# Editing a minibinder against a VaFE repeat protein

The target was a VaFE repeat-containing surface-anchored protein from the Terrabacteria group.

Target sequence: KVAEHKDIEDDGQTVLITERIIKIHTTATDKDGNKEIEAGKDVTIIDTVTLEGLEVGTQYKLVGWQMLKEENAELLINGKRVESDYTFTADSETMKAEVAFTFDATSLDGKQLVTFEELYDLSNPDEPV

Starting binder: QALARRRGRVVLLMSFSGNFDDEEFEAFLEELAAAEMSEGDRRFIAMARRRYERAKARRERRQ

Predicted starting complex, target first:
């Protein structure tokens, strides 16, 4: 059943056919909000994620990883994907979370990184939401 | 002395989720295409679109 626009004008008693549709908005920066970072040995990217449509009381896990845009490839450092996760229990339908990635970026001069995020409902974690 | 340390920048930083709504996905695509597009960039966009479509279909099956 599709989530549907409400607002039936029936005096605020809205028959909400509440299909849970989770929306994710994210933005990645360094610790200071910058979109360009020196390619040093100890770089930290913060992906700030806004989530909507969460079920209060449900435990979720955000899984994030870094992609090299022009290479169309996962960023690997020492053969391991640069990834990070964050587990939380929702206390409201909307929230923000910060997911941090710290890694050696000395070989990445001039590269563009895109942070990918997937959210898992841990009561049914086989696929992202 | 300081000049020797000015090089070596990583150009960041876009974010993506398959759970973007249509408007946010279109904005993401516009940012990706803001500069000259290499073949790798085009493959990246195609990959992101496939992930977006798959995630959207998965959500529709859950409803």
């Amino acid at each position: 059943k599709v989530a549907e626009h409400k607002d039936i004008e029936d005096d605020g008693q809205t028959v909400l056919i509440t299909e849970r549709i989770i929306k994710i908005h994210t933005t990645a920066t360094d610790k200071d909000g910058n979109k360009e970072i020196e390619a040093g040995k100890d770089v930290t990217i913060i992906d700030t994620v806004t989530l909507e449509g969460l079920e209060v009381g449900t435990q979720y896990k955000l899984v994030g990883w870094q992609m090299l845009k022009e290479e169309n490839a996962e960023l690997l450092i020492n053969g391991k994907r640069v990834e990070s996760d964050y587990t939380f229990t929702a206390d409201s339908e909307t929230m923000k979370a910060e997911v941090a990635f710290t890694f050696d970026a000395t070989s990445l001069d001039g590269k563009q990184l895109v942070t990918f995020e997937e959210l898992y409902d841990l009561s049914n974690p086989d696929e992202p939401v | 002395q300081a000049l020797a340390r000015r090089r070596g920048r990583v150009v960041l930083l876009m974010s993506f989720s398959g759970n973007f709504d249509d408007e946010e996905f279109e904005a993401f695509l516009e940012e990706l295409a803001a500069a000259e597009m290499s073949e790798g960039d085009r493959r990246f966009i195609a990959m992101a679109r496939r992930r977006y479509e798959r995630a959207k279909a998965r959500r529709e099956r859950r409803q």

All structures and binding effects described here were computed, not measured.

## 1. Asp21Glu + Glu24Lys

The binder was modeled with Asp21Glu + Glu24Lys, which appeared to impair binding severely. Its Glu24 had hydrogen-bonded to target His25, while Asp21 only grazed target Lys23. The mutant had no reliable placement. Lysine cannot accept a hydrogen bond as glutamate can, a possible cause, although neither edit was tested alone.

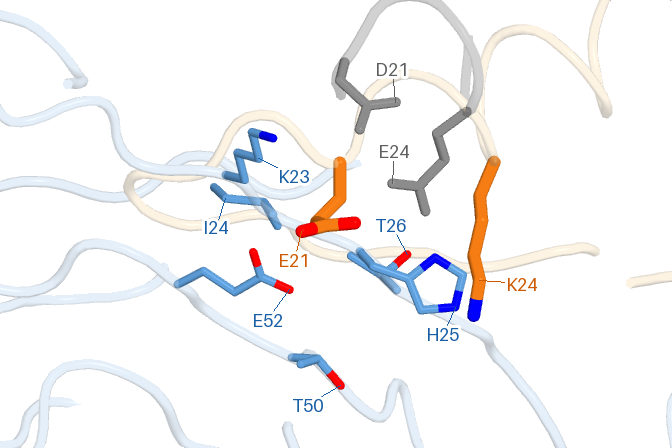
Asp21Glu + Glu24Lys overlaid on the earlier pose, with old side chains gray, new ones orange, and target residues, including Lys23 and His25, blue. Only one of the repeated predictions is pictured each time, with dashes for its possible hydrogen bonds; the text follows the consensus of the predictions, so the two can differ.

## 2. Val10Ala + Leu13Phe + Arg59Leu

Owing to Val10Ala + Leu13Phe + Arg59Leu, the predicted complex weakened greatly. Binder Val10 had rested against target Ala39, Leu108 and Leu113, Leu13 had bonded through its backbone to target Lys35, and Arg59 was peripheral. No dependable pose emerged, perhaps because resizing the strand's side chains spoiled their fit.

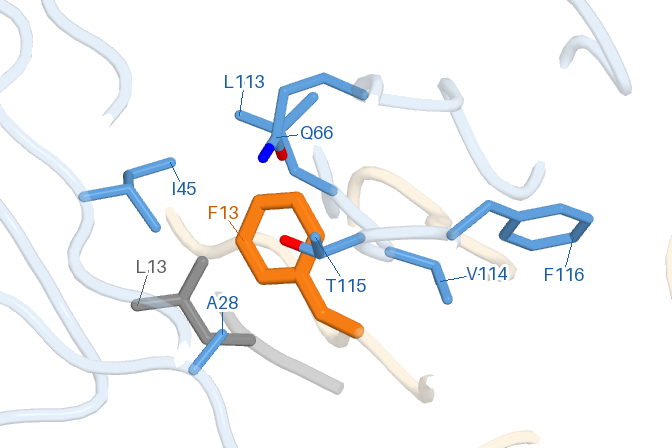
Leu13Phe overlaid on the earlier pose, near target Ala28, Ile45 and Leu113.

## 3. Val10Leu + Leu12Phe + Asn19Tyr

With Val10Leu + Leu12Phe + Asn19Tyr in place, the binder was predicted to fall far below the baseline. Its Val10 and Leu12 had both touched target Leu113, and Asn19 had hydrogen-bonded to the target backbone at Ile22 and Val129. The larger replacements may have crowded these sites, but their positions were uncertain.

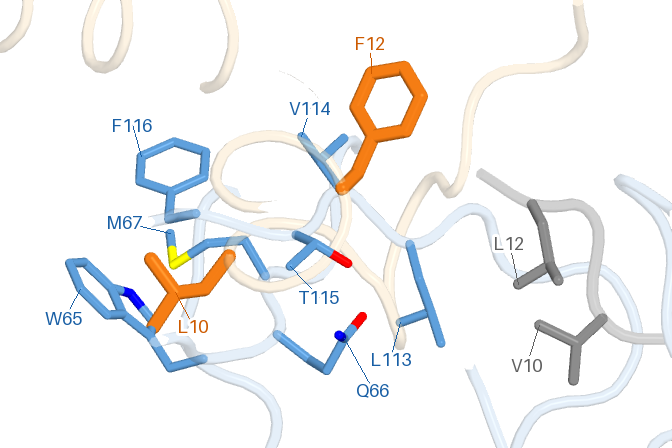
Val10Leu + Leu12Phe overlaid on the earlier pose, near target Trp65, Met67 and Leu113.

## 4. Arg9Glu + Glu24Gln

Modeling Arg9Glu + Glu24Gln suggested a large loss of binding, with no trustworthy pose. Binder Arg9 had formed a salt bridge with target Glu36, so reversing its charge plausibly introduced repulsion. The edit at binder Glu24, the partner of target His25, could also have contributed.

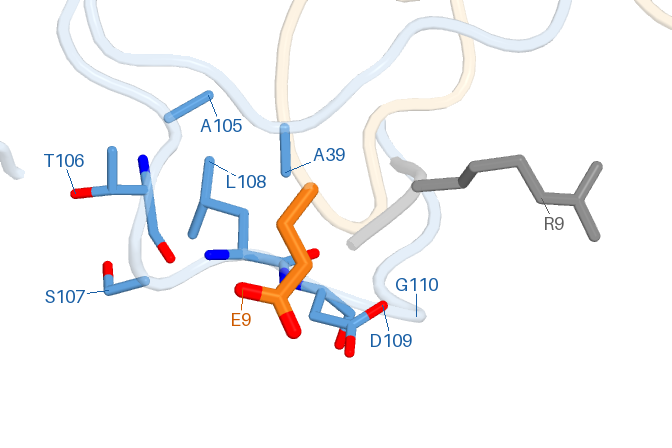
Arg9Glu overlaid on the earlier pose, near target Leu108, Asp109 and Gly110.

## 5. Val10Ile + Ser15Gly

Val10Ile + Ser15Gly made the predicted complex much stronger. Binder Ile10 kept valine's backbone bond to target Ile37 and now packed against that residue in place of Ala39. Gly15 gave up serine's hydrogen bonds to target Thr26 and Asp47, while binder Phe20 gained contact with Thr26. Better hydrophobic packing may have helped, though neither edit could be credited alone. This mutant became the baseline.

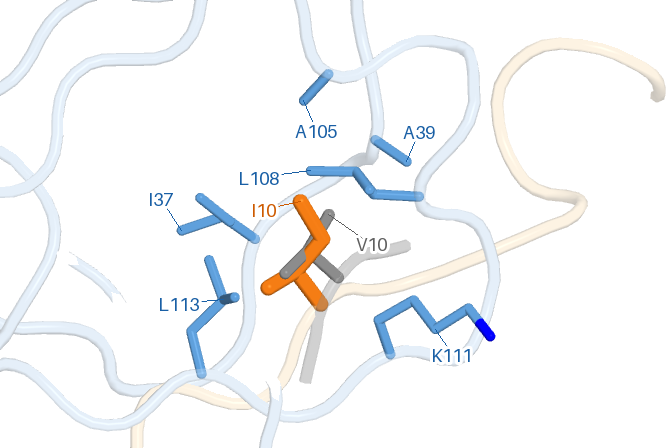
Val10Ile among target Ile37, Ala39, Leu108 and Leu113.

## 6. Gly8Lys

Carrying Gly8Lys, the binder was predicted to underperform the baseline badly. Its Gly8 had made backbone hydrogen bonds with target Ala39 and Asp109, and the mutant could not be placed reliably. Glycine permits backbone angles that other residues resist, which this loop may have needed.

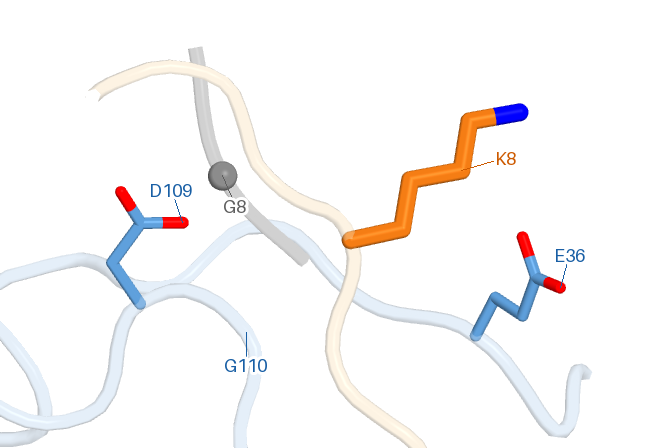
Gly8Lys overlaid on the earlier pose, near target Glu36, Asp109 and Gly110.

## 7. Val11Trp + Leu13Ile + Arg62Asn

In the model, Val11Trp + Leu13Ile + Arg62Asn appeared to impair binding sharply, leaving the pose uncertain. Binder Val11 and Leu13 had both paired with the backbone of target Leu113, while Arg62 only brushed target Glu127. Tryptophan's bulk or isoleucine's branching may have disturbed the strand pairing.

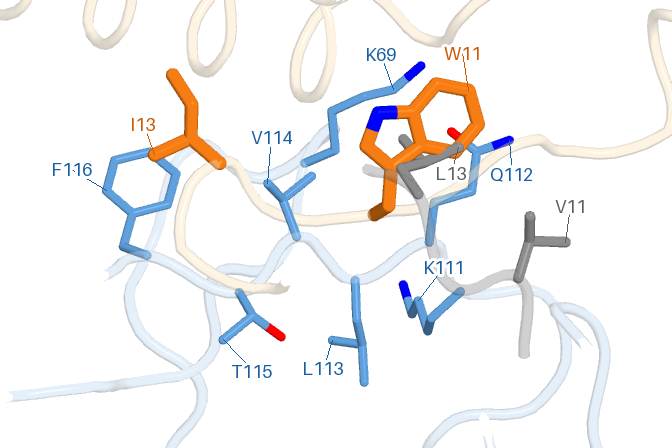
Val11Trp + Leu13Ile overlaid on the earlier pose, near target Lys111, Leu113 and Val114.

## 8. Gly15Ser + Glu30Ala

Owing to Gly15Ser + Glu30Ala, the computed complex weakened. Binder Ser15 gained hydrogen bonds to the target backbone at Thr26 and Thr27, and position 30 had no lasting contact before or after. However, binder Gly8 lost its bonds to target Ala39 and Asp109, as did Arg9 to target Gly110. These losses may have outweighed the local gain.

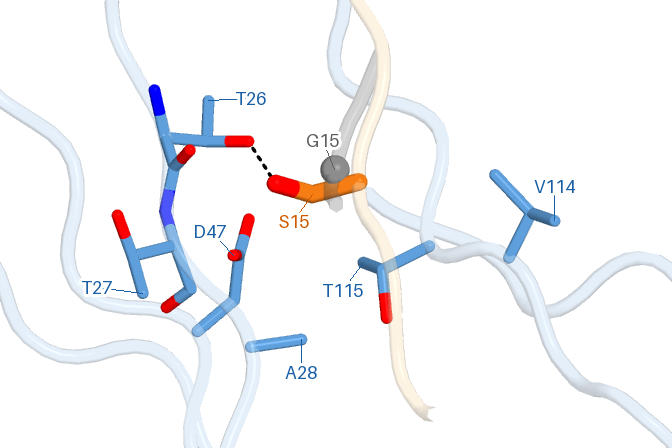
Gly15Ser beside target Thr26, Thr27 and Asp47.

## 9. Arg6Ala + Phe16Lys + Gln63Arg

With Arg6Ala + Phe16Lys + Gln63Arg, predicted binding fell far short of the baseline, and no clear pose emerged. Binder Phe16 had lain against target Phe116, and Gln63 against target Ile21, while Arg6 had no stable partner. Trading an aromatic ring for a charge was a plausible cause.

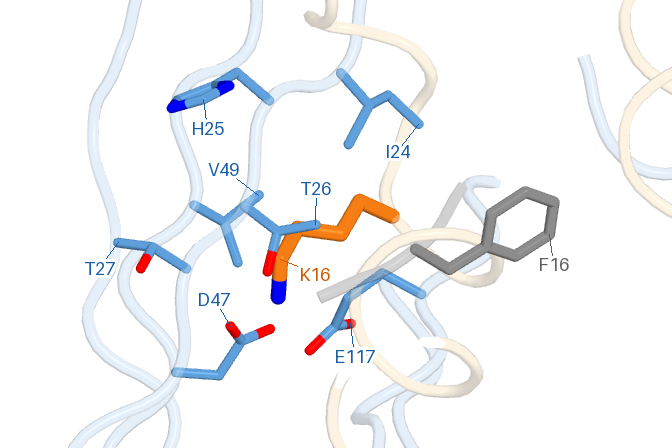
Phe16Lys overlaid on the earlier pose, near target Ile24, Thr26 and Glu117.

## 10. Gly8Lys + Phe44Trp

When modeled, Gly8Lys + Phe44Trp appeared to damage binding heavily. Binder Phe44 had nestled among target Met67, Lys69, Asn72, Val114 and Phe116, but the new contacts were unresolved. Because Gly8Lys alone had already caused a large predicted loss, this mutant revealed little about tryptophan.

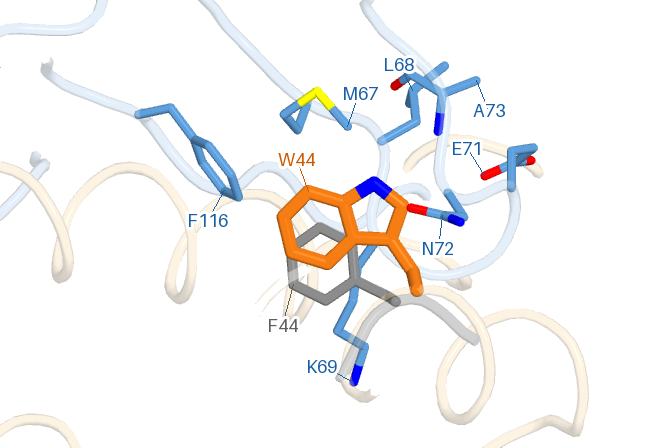
Phe44Trp overlaid on the earlier pose, near target Met67, Asn72 and Phe116.

## 11. Ile10Ser + Ser17Tyr

Ile10Ser + Ser17Tyr left the predicted complex much weaker and without a settled pose. Binder Ile10 had contacted target Ile37, Leu108 and Leu113, while Ser17 had touched target Ile24 and bonded to the backbone of Glu117. Lost hydrophobic packing on this baseline, crowding by tyrosine, or both could have been responsible.

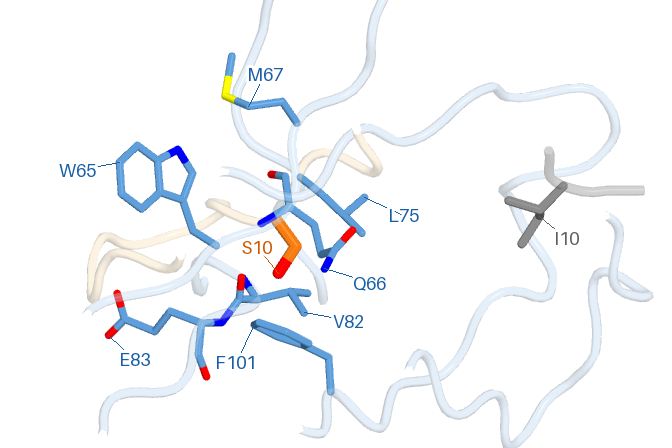
Ile10Ser overlaid on the earlier pose, near target Trp65, Met67 and Leu75.

## 12. Phe16Asn

With only Phe16Asn in place, the binder was predicted to trail the baseline widely, and its placement was unreliable. Its Phe16 had paired with the target backbone at Thr115 and Glu117 while leaning on target Phe116. Asparagine offers the same backbone groups, so the ring itself probably mattered.

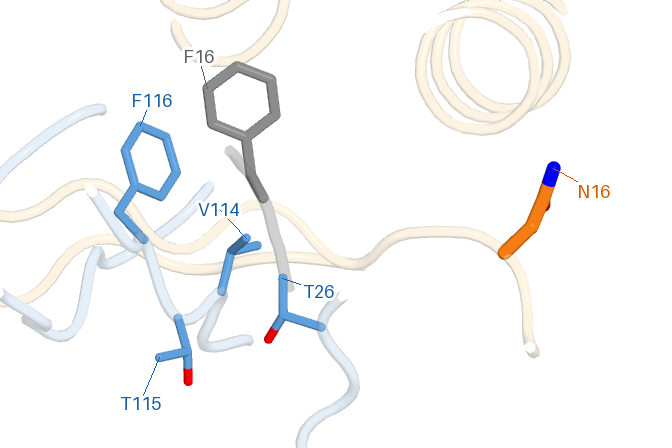
Phe16Asn overlaid on the earlier pose, near target Thr115 and Phe116.

## 13. Gly15Ser + Phe20Met + Met37Asp

The modeled combination Gly15Ser + Phe20Met + Met37Asp appeared to enhance binding. Binder Ser15 hydrogen-bonded to target Thr26 and Thr27 and packed against Thr115. Met20 lost phenylalanine's packing against target Ile24 and Thr26, and position 37 remained without a steady partner. Restoring serine had accompanied a loss in mutant 8, so the companion edits probably mattered, although the contacts did not show how. This mutant became the baseline.

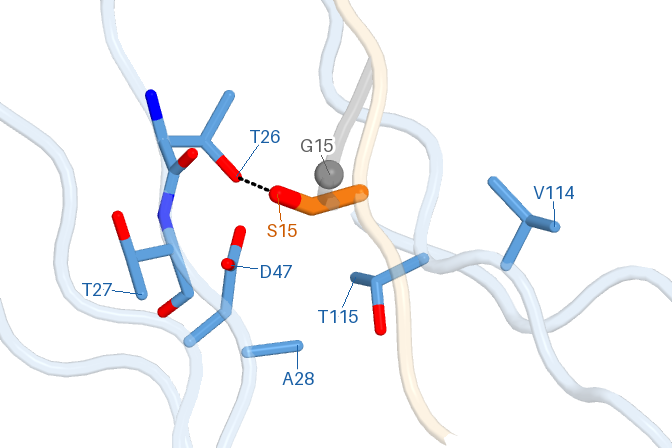
Gly15Ser beside target Thr26, Thr27 and Thr115.

## 14. Glu36Gly

Owing to Glu36Gly in the binder, the predicted complex strengthened. This loop position only skimmed target Lys69 before and after. Nearby, binder Ala35 gained a backbone hydrogen bond to target Gln112 and Ser38 settled against target Glu70, although binder Arg43 lost its packing with target Asn72. A more flexible loop may have let its neighbors fit better. The edit was carried into the baseline.

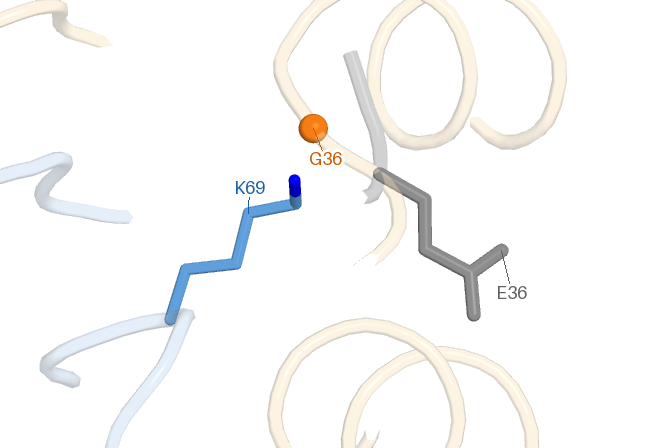
Binder Glu36Gly beside target Lys69.

## 15. Ser15Trp + Leu32Tyr + Arg43Asn

With Ser15Trp + Leu32Tyr + Arg43Asn, the binder was expected to perform far worse than the baseline. Its Ser15 had fitted among target Thr26, Thr27 and Thr115, Leu32 had contacted target Lys69, and Arg43 was marginal. No credible pose resulted, possibly because tryptophan was too large for serine's site.

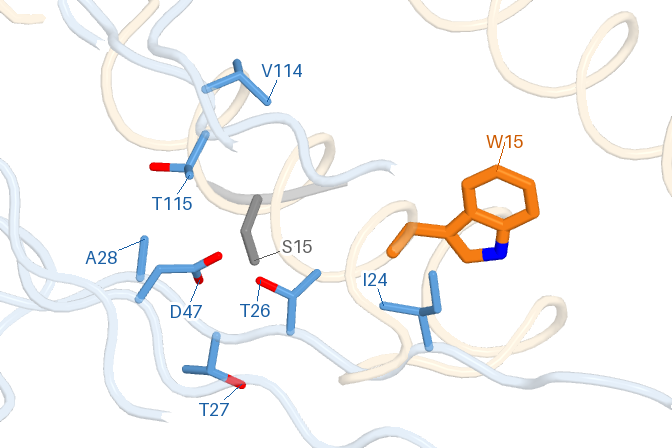
Ser15Trp overlaid on the earlier pose, near target Thr26, Thr27 and Thr115.

## 16. Gly8Ala + Leu12Met + Gln63Phe

Modeling Gly8Ala + Leu12Met + Gln63Phe indicated severely impaired binding and an uncertain pose. Binder Gly8 and Gln63 by then hardly reached the target, whereas Leu12 touched target Gln112 and paired with the backbone of Leu113. A stiffer loop or altered strand packing could have explained the loss.

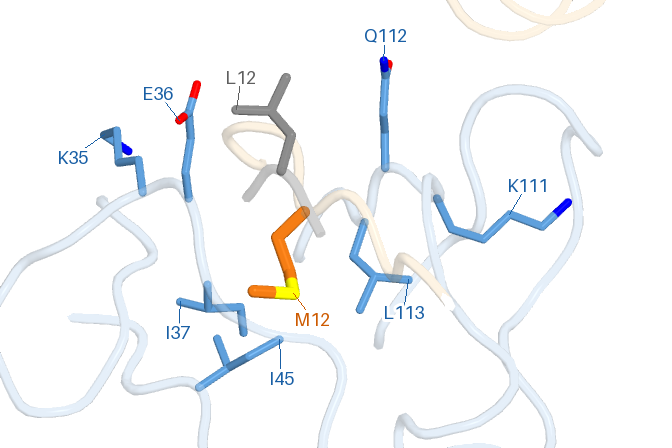
Leu12Met overlaid on the earlier pose, near target Lys111, Gln112 and Leu113.

## 17. Phe44Tyr + Arg59Leu

Phe44Tyr + Arg59Leu greatly weakened the computed complex. Binder Tyr44 kept phenylalanine's partners, and position 59 had no steady contact either way. Elsewhere, binder Asn19 lost its packing with target Lys23 and its backbone bond to Ile24. Burying tyrosine's hydroxyl may have been costly, but the contacts gave no clear explanation.

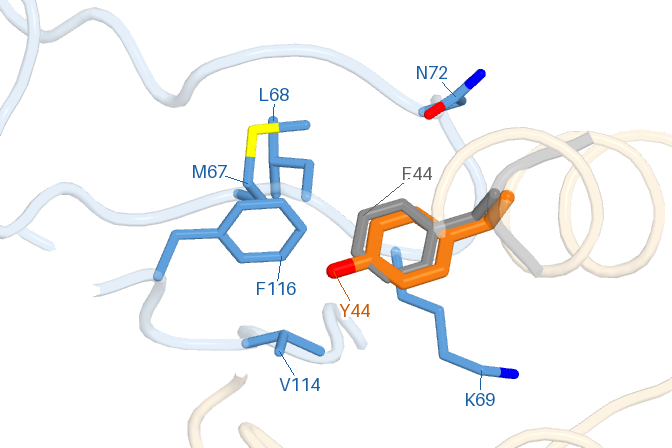
Phe44Tyr among target Met67, Lys69, Val114 and Phe116.

## 18. Ile10Ser + Met14Trp

With Ile10Ser + Met14Trp in place, the binder was predicted to roughly match the baseline. Unlike before mutant 11, its Ile10 had little packing to lose, and Ser10 made backbone bonds to target Asp109 and Gly110. Binder Trp14 kept the pairing with target Leu113 and Thr115 and added contact with Gln112. These additions brought no clear benefit, and the baseline was retained.

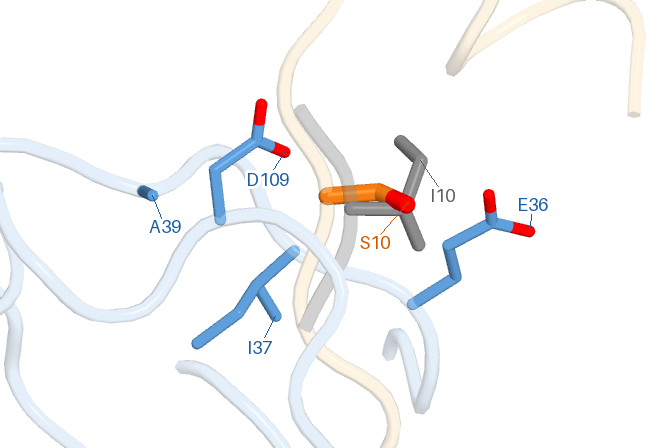
Ile10Ser near target Glu36, Ile37 and Asp109.

## 19. Asp41Glu + Phe44Lys

As modeled, Asp41Glu + Phe44Lys appeared to impair binding greatly. Binder Glu41 lost aspartate's salt bridge to target Lys69 despite having the same charge. Lys44 kept only target Asn72, giving up Met67, Lys69, Val114 and Phe116. A charged side chain probably suited this largely hydrophobic patch poorly, though either edit could have contributed.

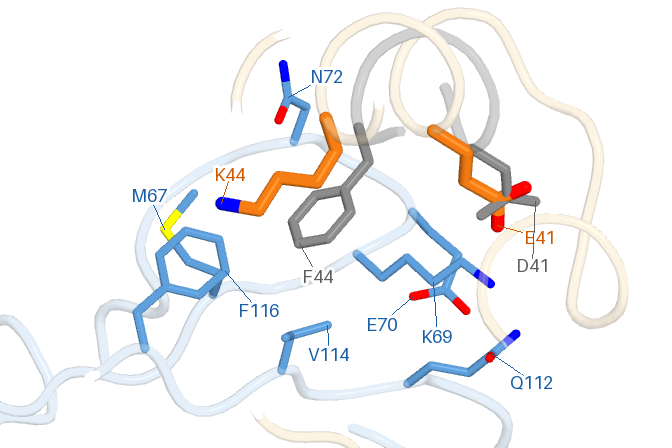
Asp41Glu + Phe44Lys near target Lys69, Glu70, Asn72 and Phe116.

## The best design and what the predictions favored

Mutant 14 was the best overall, with far stronger predicted binding than the start. It carried Val10Ile + Phe20Met + Glu36Gly + Met37Asp, with position 15 back at serine.

Final binder: QALARRRGRIVLLMSFSGNMDDEEFEAFLEELAAAGDSEGDRRFIAMARRRYERAKARRERRQ

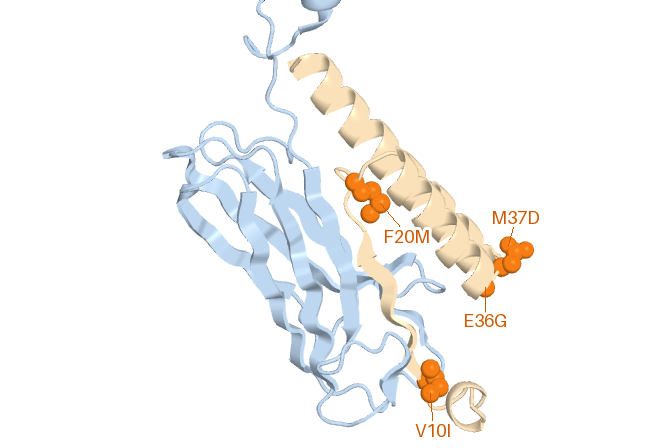
The final complex, with the target pale blue, the binder pale orange, and side chains that differ from the start as orange spheres.

The predictions favored a binder strand, spanning positions 12 to 16, that paired with the target backbone at Lys35, Leu113, Thr115 and Glu117. It presented hydrophobic Leu13 to target Ile37 and Ile45, a small residue at position 15 to target Thr26, and aromatic Phe16 to target Phe116. Binder positions 10 and 14 seemed more tolerant in this arrangement, accepting serine and tryptophan together.

Beyond the strand, the favored binder placed Phe44 against target Met67, Val114 and Phe116. Its polar Asn19 bonded to the target backbone, and its Glu24 to target His25. Binder Asp41, Arg51 and Arg58 formed salt bridges with target Lys69, Glu118 and Glu127, respectively, and glycine was preferred at binder loop positions 8 and 36.

The edits most clearly disfavored by the predictions were Gly8Lys and Phe16Asn, each tested alone. Combined edits also argued, less directly, against bulky residues at binder positions 11, 15, 17 and 19, charge reversals at 9 and 24, and added polarity or charge at 44.